# Shaping a nanobody against dihydroneopterin aldolase

The starting design is a 118-residue nanobody that sits against a largely helical face of dihydroneopterin aldolase from Alphaproteobacteria.

Target sequence: MIRKQRSIAVENLVVSASIGIYPHEHEAPQRVRLSFDAEVALPDSLSDDFSNVLSYEVFVNTARAMMLEGHFNLLETLVDELADRVFSDTRMISLRVKGEKLDVFEDAESASVTVTLSREP

Starting nanobody: QVQLQESGGGLVQPGGSLRLSCAASGSISGIFIMGWYRQVPGKERELVATIFDDGKTGFADSARGRFTISRGNAKNTVYLQMNNLKPEDTAVYYCWSFLLGRPGGDTWGQGTQVTVSS

Modelled complex:
């Protein structure tokens, strides 16, 4: 018996976010890099038809809309809320969202938070 | 399929107000995000305002404090109230929607012209 799992992803989406607790962080947006990876339910048949697959556009559209909501104090809050909204599509079995602040340390590529959601049986 | 129909554009003096409407029809169950983009000729479309199905709203910095977005009771109509309009707000405004659980991407209206003339 062959078991199949399918994941869809958007990697390294860079957005301009209003984020952070320090006064200077309220004055200018920062680069945040977002990555999404979701395990999705397999349809009965693909038939090479986009109506049979979950669109990874939900990751991008949700992220872009959320950047307009205003200031986030914590990266944790941004990533948690983003994950909760994206996970509204019930065809997602599990979801991992990683958010990275790219400009925190001169000598580190990023500082990050990762959230993983899964549906309870 | 979702169809979007904008209305309410026009010519207005600086400092004036306009209210744009967008009516969604067709298979509208599952609309997750609605909002407005605008486009100045020669530039890319800019996301201006959004509203999620739970009512959470957001605005571009250029619109924050001057624009508000709301949804009608049936969730098939979205309104953009634009106050204190500036010449920089002159653009074609497009209603936009994104349906959860549907492949095939965004749905767009045909656009309505807003002109702020000094």
């Amino acid at each position: 018996m062959i078991r199949k799992q399918r994941s869809i992803a958007v990697e390294n989406l860079v957005v301009s976010a209003s984020i952070g607790i320090y006064p200077h962080e309220h004055e200018a947006p920062q680069r945040v890099r977002l990555s999404f990876d979701a395990e999705v339910a397999l349809p009965d048949s693909l038939s090479d038809d986009f109506s049979n697959v979950l669109s990874y556009e939900v990751f991008v559209n949700t992220a872009r809309a959320m950047m307009l909501e205003g200031h986030f104090n914590l990266l944790e809050t941004l990533v948690d809320e983003l994950a909760d909204r994206v996970f509204s599509d019930t065809r997602m079995i599990s979801l991992r969202v990683k958010g990275e602040k790219l400009d925190v340390f001169e000598d580190a590529e990023s500082a990050s938070v990762t959230v993983t959601l899964s549906r309870e049986p | 399929q979702v169809q979007l129909q904008e209305s309410g554009g026009g010519l207005v003096q600086p400092g004036g107000s306009l209210r744009l409407s967008c009516a969604a029809s067709g298979s509208i169950s599952g609309i997750f995000i609605m909002g407005w983009y605008r486009q100045v000729p020669g530039k890319e479309r800019e996301l201006v305002a959004t509203i999620f199905d739970d009512g959470k709203t957001g605005f571009a910095d250029s619109a924050r404090g001057r624009f508000t977005i709301s949804r009608g009771n049936a969730k098939n109509t979205v309104y953009l109230q634009m106050n204190n309009l500036k010449p920089e707000d002159t653009a074609v405004y497009y209603c936009w929607s994104f349906l959860l659980g549907r492949p095939g991407g965004d749905t767009w209206g045909q656009g309505t012209q807003v002109t702020v003339s000094s």

Numbering runs sequentially along each chain, with no antibody scheme. The binder's CDR1 and CDR2 cover the target's N61 to E69 stretch and R85, its framework meets target L68, and CDR3 reaches target E57, V58 and the loop around D89.

Nothing here is measured: the structures are predictions, and each outcome comes from comparing how the modelled interfaces rate. Every round changes the binder, starting from the best design so far, called the parent.

## Round 1: I28T, F32G, L100A, G101T

Binder F32 rests on target R85, L100 meets target V58 and D89, G101's backbone hydrogen-bonds to target R91, and I28 has no steady partner. How do these four changes fare?

Predicted affinity falls. A100 and T101 form hydrogen bonds to target S55 and R91 respectively, but G32 and T28 make no lasting contact. Trimming two large hydrophobic side chains may cost more than those bonds return.

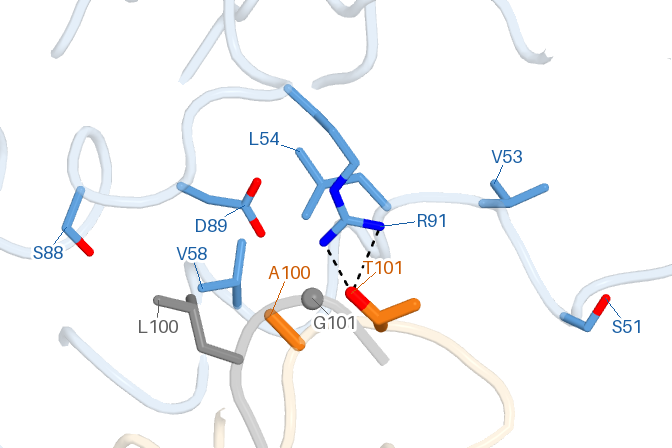
L100A and G101T near target V58, D89 and R91, with old side chains gray, new ones orange and target residues blue. Here and below, any dashes link polar atoms that lie close in one sampled model; the discussion ignores those that don't recur across predictions.

## Round 2: G101N

G101, in CDR3, reaches target R91 through its backbone. What does asparagine do here?

Computed binding goes up, and this design becomes the parent. The backbone hydrogen bond now goes to target D89. A small polar side chain probably helps seat CDR3 against this polar loop.

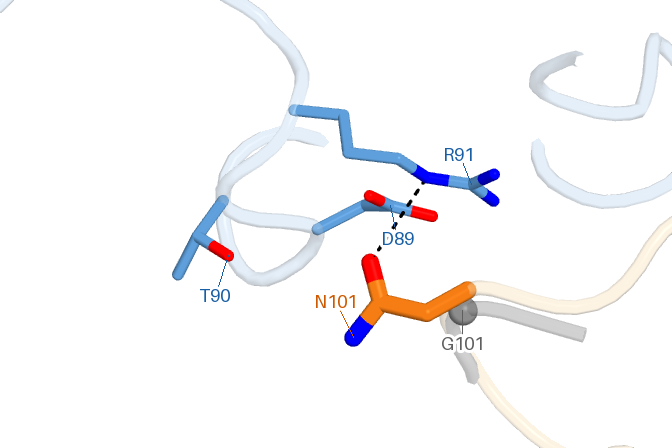
G101N with target D89, T90 and R91.

## Round 3: F32N, K56R

Binder F32 now lies against target T62 and R85. K56 forms a salt bridge with target E69, close to the like-charged R85. What follows from changing both?

The pair is strongly disfavored by the calculation. N32 only grazes T62, while R56 pairs with target E81 instead of E69. Binder D54 also loses its salt bridge to R85, suggesting that keeping a charge need not preserve the surrounding network.

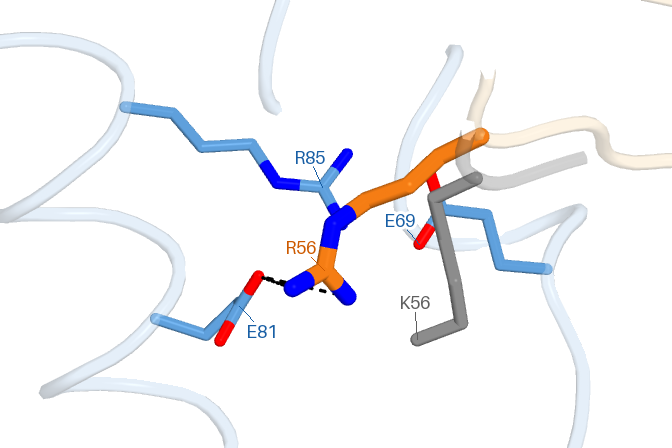
K56R with target E69, E81 and R85.

## Round 4: F98K

F98, in CDR3, covers target E57, V58 and N61. How does lysine fare beside that glutamate?

It ranks far worse, and the model cannot place the binder reliably. There are no trustworthy contacts to explain why, though a long, charged side chain may be hard to accommodate over V58.

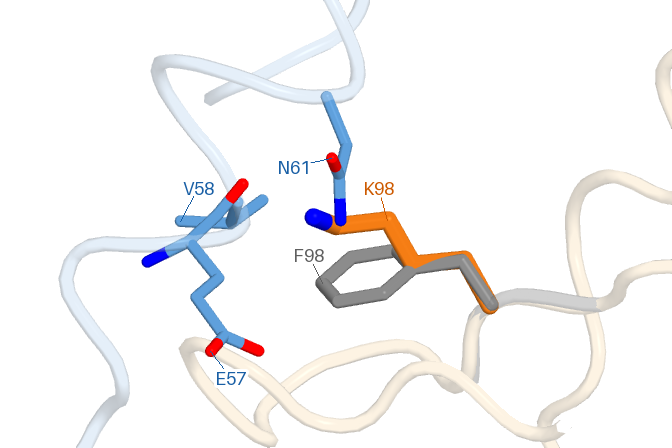
F98K laid onto the parent's pose, with target E57, V58 and N61.

## Round 5: N101Y, R102V

Binder N101 makes the backbone bond to target D89, and R102 just brushes target R91. Which way do tyrosine and valine move the prediction?

Computed binding goes down. Y101 only skims the target's S88 to R91 stretch, V102 has no steady partner, and binder L100 leaves target S88. The ring may be too bulky for this loop, although the changes are not separated.

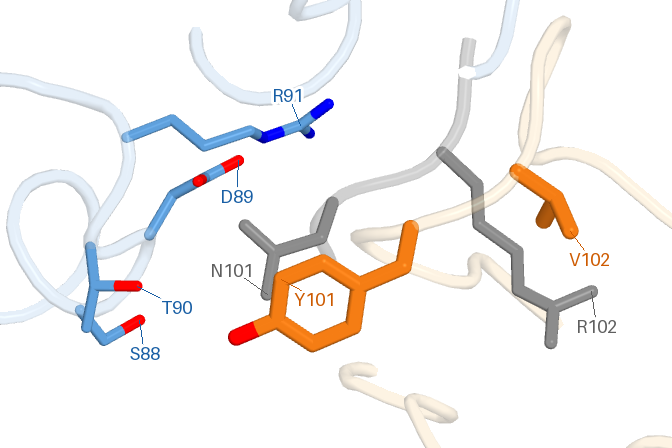
N101Y and R102V with target S88, D89, T90 and R91.

## Round 6: F32Y, F52Y, R102S, D106E

Binder F52 nestles among target T62, A65, M66, E69 and R85, with F32 also meeting T62 and R85. R102 grazes target R91, and D106 hydrogen-bonds to target N61 near the like-charged E57. What is the combined effect?

Predicted affinity falls sharply. Y52 hydrogen-bonds to E69 but leaves T62, A65 and M66, Y32 makes only light contact, and E106 gives up the N61 bond while staying near E57. Lost packing is a plausible cause.

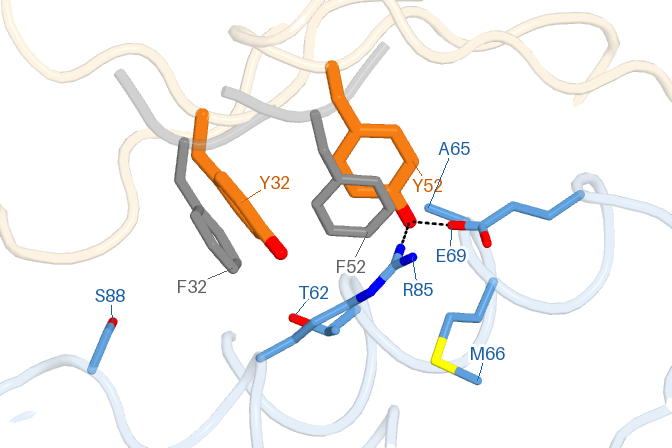
F52Y and F32Y with target T62, A65, M66, E69 and R85.

## Round 7: F52T, G58I, F98Y, N101H

Binder F52 and F98 cover the target's helical face, G58 lightly touches target L68 and E69, and N101 bonds to target D89. Where does this set rank?

It comes far below the parent, with no dependable pose. Shrinking residue 52 could remove important packing, but the blame cannot be assigned to any one change.

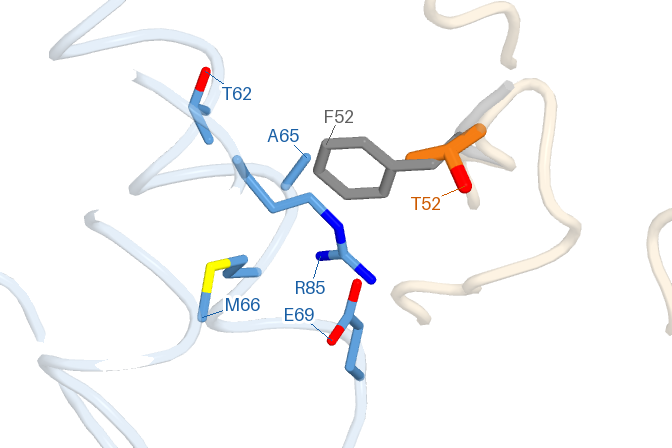
F52T laid onto the parent's pose, with target T62, A65, M66, E69 and R85.

## Round 8: I33D

I33, in CDR1, sits against target N61 and A65. What happens with aspartate?

Computed binding drops steeply. The nanobody adopts a different pose, with D33 only brushing target S16. Burying a carboxylate against A65's methyl group is probably too costly in the original arrangement.

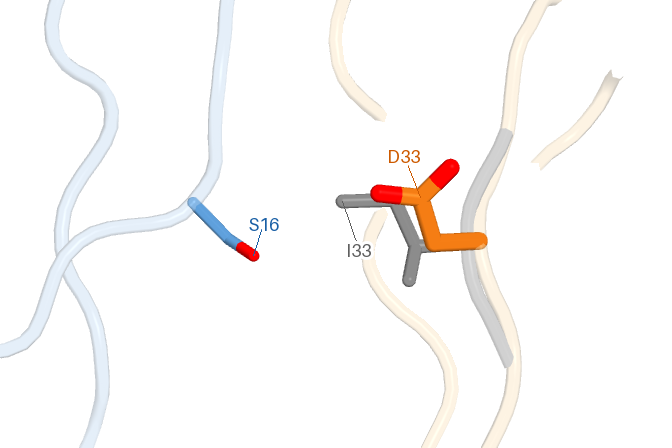
I33D near target S16, with the parent laid onto the new pose.

## Round 9: G58A, F59L, N101S, G105A

Binder G58 grazes target L68 and E69, and G105 grazes target E57. F59 and N101 bond through their backbones to target L68 and D89 respectively. How do these four changes compare with the parent?

They rank far worse, and the binder's placement becomes uncertain. Glycine permits backbone shapes that alanine resists, which could matter here, but no contacts are available to confirm it.

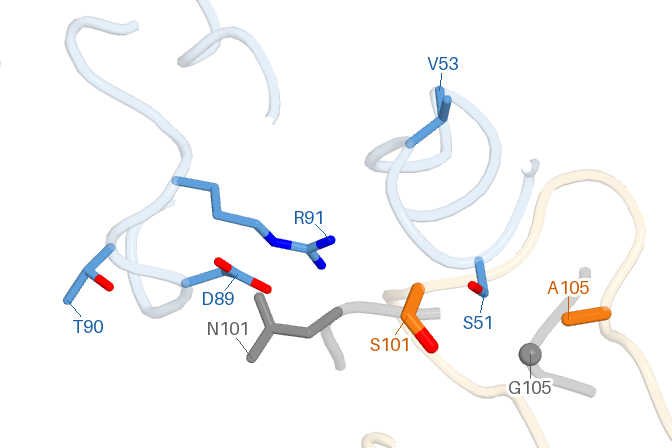
N101S and G105A with target S51, V53, D89, T90 and R91.

## Round 10: F59L, L100I

Binder F59 shares a backbone hydrogen bond with target L68, and L100 lies against target S88 and D89. What comes of these hydrophobic exchanges?

Predicted affinity rises, and both changes enter the parent. Each residue keeps its partners, so their contacts do not explain the gain. In this design, binder N101 also hydrogen-bonds to target T90, perhaps reflecting a better-seated CDR3.

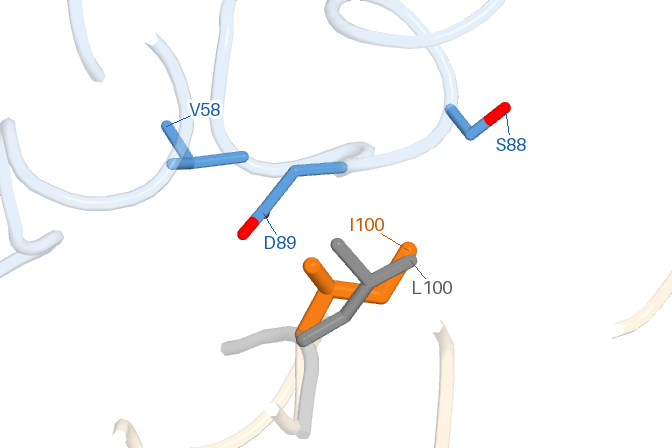
L100I with target V58, S88 and D89.

## Round 11: G104N

G104, in CDR3, makes only glancing contact with target F50. What does adding an amide side chain do?

The ranking is about the same, so the parent stays. N104 meets target S55 and hydrogen-bonds to its backbone. The new bond may merely repay the cost of displacing water.

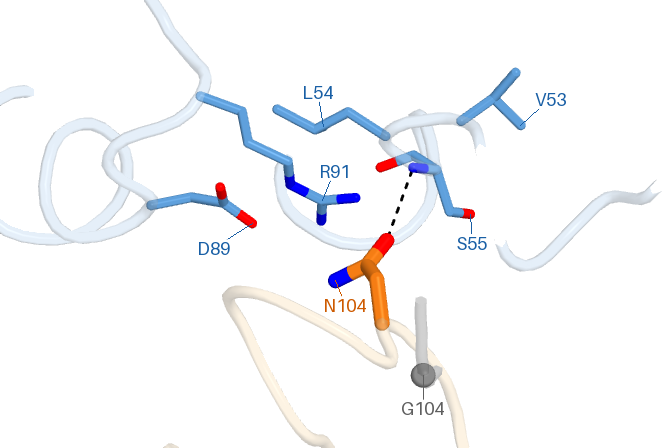
G104N with target V53, L54 and S55.

## Round 12: T57H, L59N, N101I, D106V

Binder T57 brushes target E69 and L59 bonds to target L68. N101 hydrogen-bonds to target D89 and T90, as D106 does to target N61. How is this combination judged?

It is disfavored by the calculation. H57 and N59 preserve the old contacts, but I101 simply leans on target R91, and V106 hardly reaches N61. Losing these hydrogen bonds, along with binder D54's salt bridge, likely contributes.

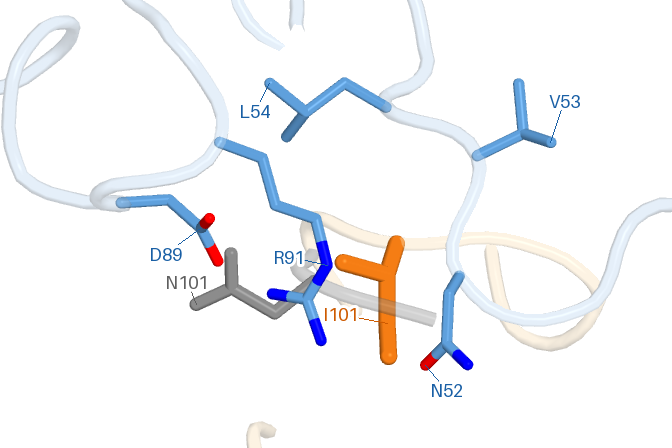
N101I near target D89 and R91, with the parent laid onto the new pose.

## Round 13: I33Y, F52N, L59F, N101R

Binder I33 and F52 both meet target A65, L59 bonds to target L68, and N101 engages target D89 and T90. What results from replacing all four?

The design ranks far worse. Y33 gains hydrogen bonds to target E69 and R85, and F59 keeps the backbone bond. However, N52 makes little contact, R101 lands beside the like-charged target R91, and the salt bridges to E69 and R85 vanish. Several losses probably add up.

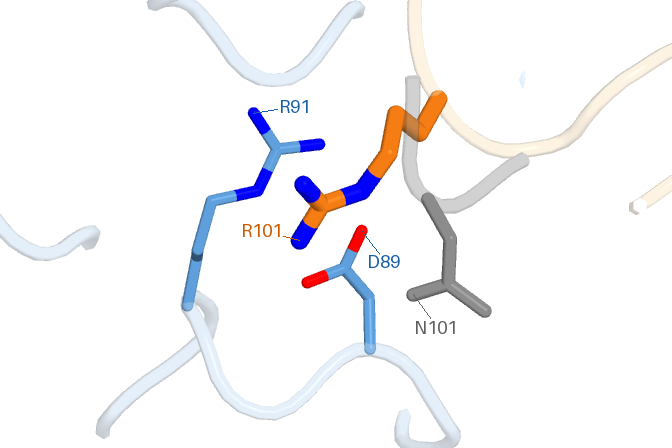
N101R near target D89 and R91, with the parent laid onto the new pose.

## Round 14: I33P, T50L, N101D, D106P

Binder I33 and T50 rest on target A65, while N101 and D106 hydrogen-bond to target D89 and N61 respectively. How does the calculation respond?

It strongly disfavors the set and finds no convincing pose. The prolines could distort the backbone, and D101 could repel D89, but both ideas remain conjecture.

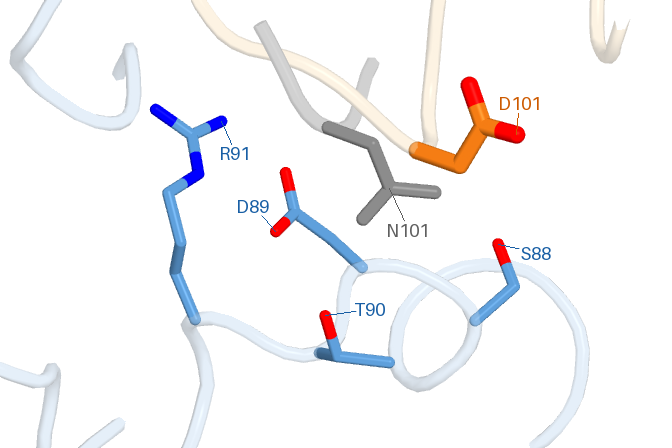
N101D with target S88, D89, T90 and R91.

## Round 15: F52E, P103I

Binder F52 spans target T62, A65, M66, E69 and R85, and P103 touches target S51. What do glutamate and isoleucine bring?

Predicted affinity falls a long way. I103 finds target F50, V53 and S55. E52 forms a salt bridge with R85, but sits near the like-charged E69 and abandons T62, A65 and M66. Binder D54 and K56 lose their salt bridges, so the new charge appears to disrupt existing pairs.

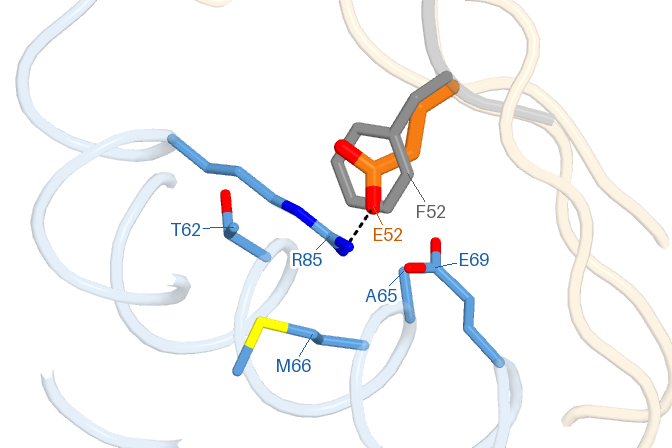
F52E with target T62, A65, M66, E69 and R85.

## Round 16: F52R, R102K

Binder F52's ring lies against both target E69 and R85, while R102 grazes target R91. What about a positive charge at 52, with lysine at 102?

Computed binding goes down sharply. K102 still only grazes R91. R52 pairs with E69 but crowds R85, and it too leaves T62, A65 and M66. Either charge at 52 seems to meet a repelling neighbor while sacrificing packing.

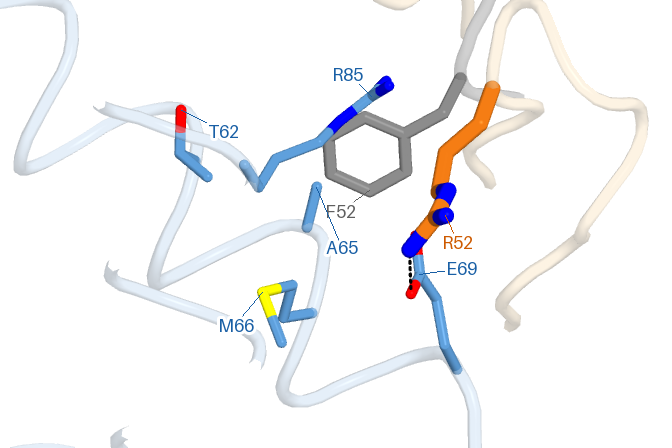
F52R with target T62, A65, M66, E69 and R85.

## Round 17: F52Y

Binder F52 contacts target T62, A65 and M66 as well as the charged E69 and R85. What does a single added hydroxyl do?

The design ranks far worse. Y52 hydrogen-bonds to E69 and keeps A65 and R85, but loses T62 and M66, while binder N101 comes away from target D89. The hydroxyl probably shifts the ring, and the binder with it. This change could also account for much of round 6.

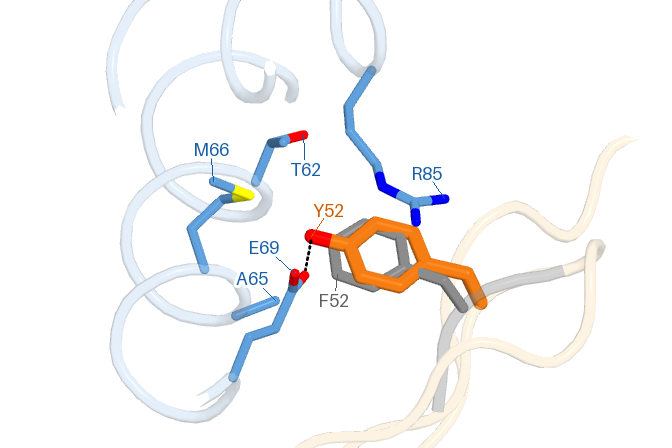
F52Y with target T62, A65, M66, E69 and R85.

## Round 18: F52H, T57V

Binder F52 occupies the patch around target A65 and M66, and T57 lightly touches target E69. How do histidine and valine perform?

They are heavily disfavored by the calculation. V57 behaves much like threonine, while H52 retains only target R85, adding a hydrogen bond to it. Binder D54 and K56 again lose their salt bridges. A smaller, polar ring seems unable to fill the patch.

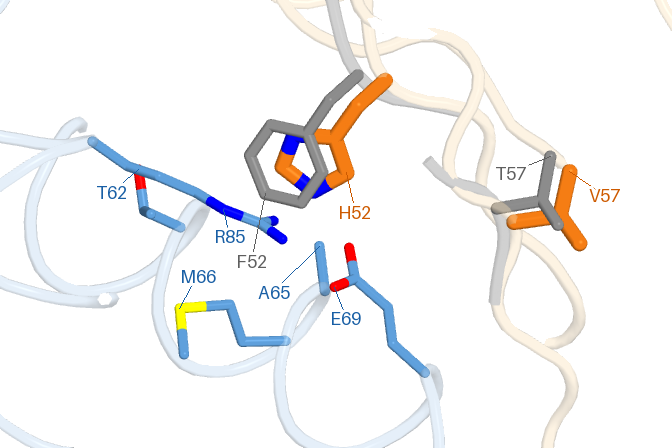
F52H and T57V with target T62, A65, M66, E69 and R85.

## Round 19: F32L, F98S, R102V, D106N

Binder F32 rests on target R85, F98 covers target E57, V58 and N61, and R102 grazes target R91. D106 bonds to N61 close to E57. Which way does this set go?

Predicted affinity rises, and all four changes are kept. L32 and V102 touch the target only lightly, S98 hydrogen-bonds to N61, and N106 bonds to both E57 and N61. Replacing charge repulsion with a hydrogen bond is a plausible benefit, though no change is isolated. Evidently position 98 need not be aromatic.

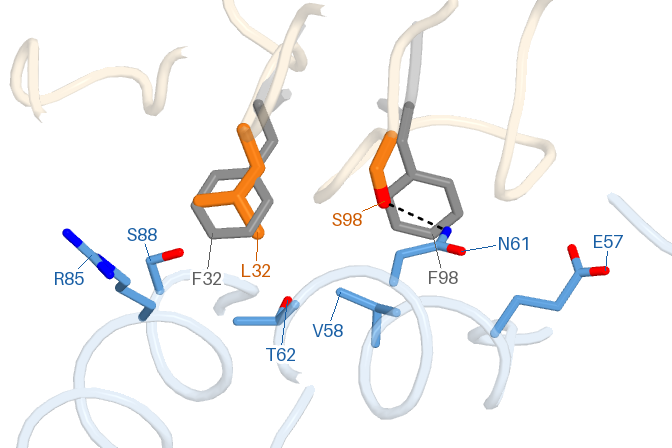
F98S and F32L with target E57, V58, N61, T62, R85 and S88.

## What this target wants

The best design comes from round 19 and carries F32L, F59L, F98S, L100I, G101N, R102V and D106N. It ranks far better than the start, and its interface is predicted with confidence.

Final nanobody: QVQLQESGGGLVQPGGSLRLSCAASGSISGILIMGWYRQVPGKERELVATIFDDGKTGLADSARGRFTISRGNAKNTVYLQMNNLKPEDTAVYYCWSSLINVPGGNTWGQGTQVTVSS

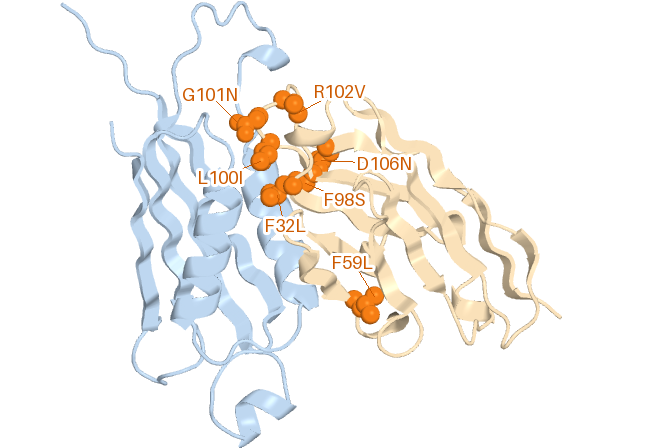
The whole final complex, with the target pale blue, the binder pale orange and side chains that differ from the start as orange spheres.

The predictions favor a hydrophobic center, with binder F52 against target T62, A65 and M66, and I33 against target N61 and A65. Beside it, the best design keeps D54 paired with target R85 and K56 against target E69. Position 59 bonds to target L68 through its backbone, which tolerates several side chains.

In CDR3, they favor a hydrophobic residue at 100 and asparagine at 101 against the target's S88 to T90 stretch. Small, neutral hydrogen-bonding residues at 98 and 106 appear to suit target E57 and N61, although that evidence comes from a combined change.

The calculations argue against aspartate at 33, lysine at 98 and polar or charged replacements at 52, even tyrosine. They give little reason to trade the central packing for an extra hydrogen bond or salt bridge.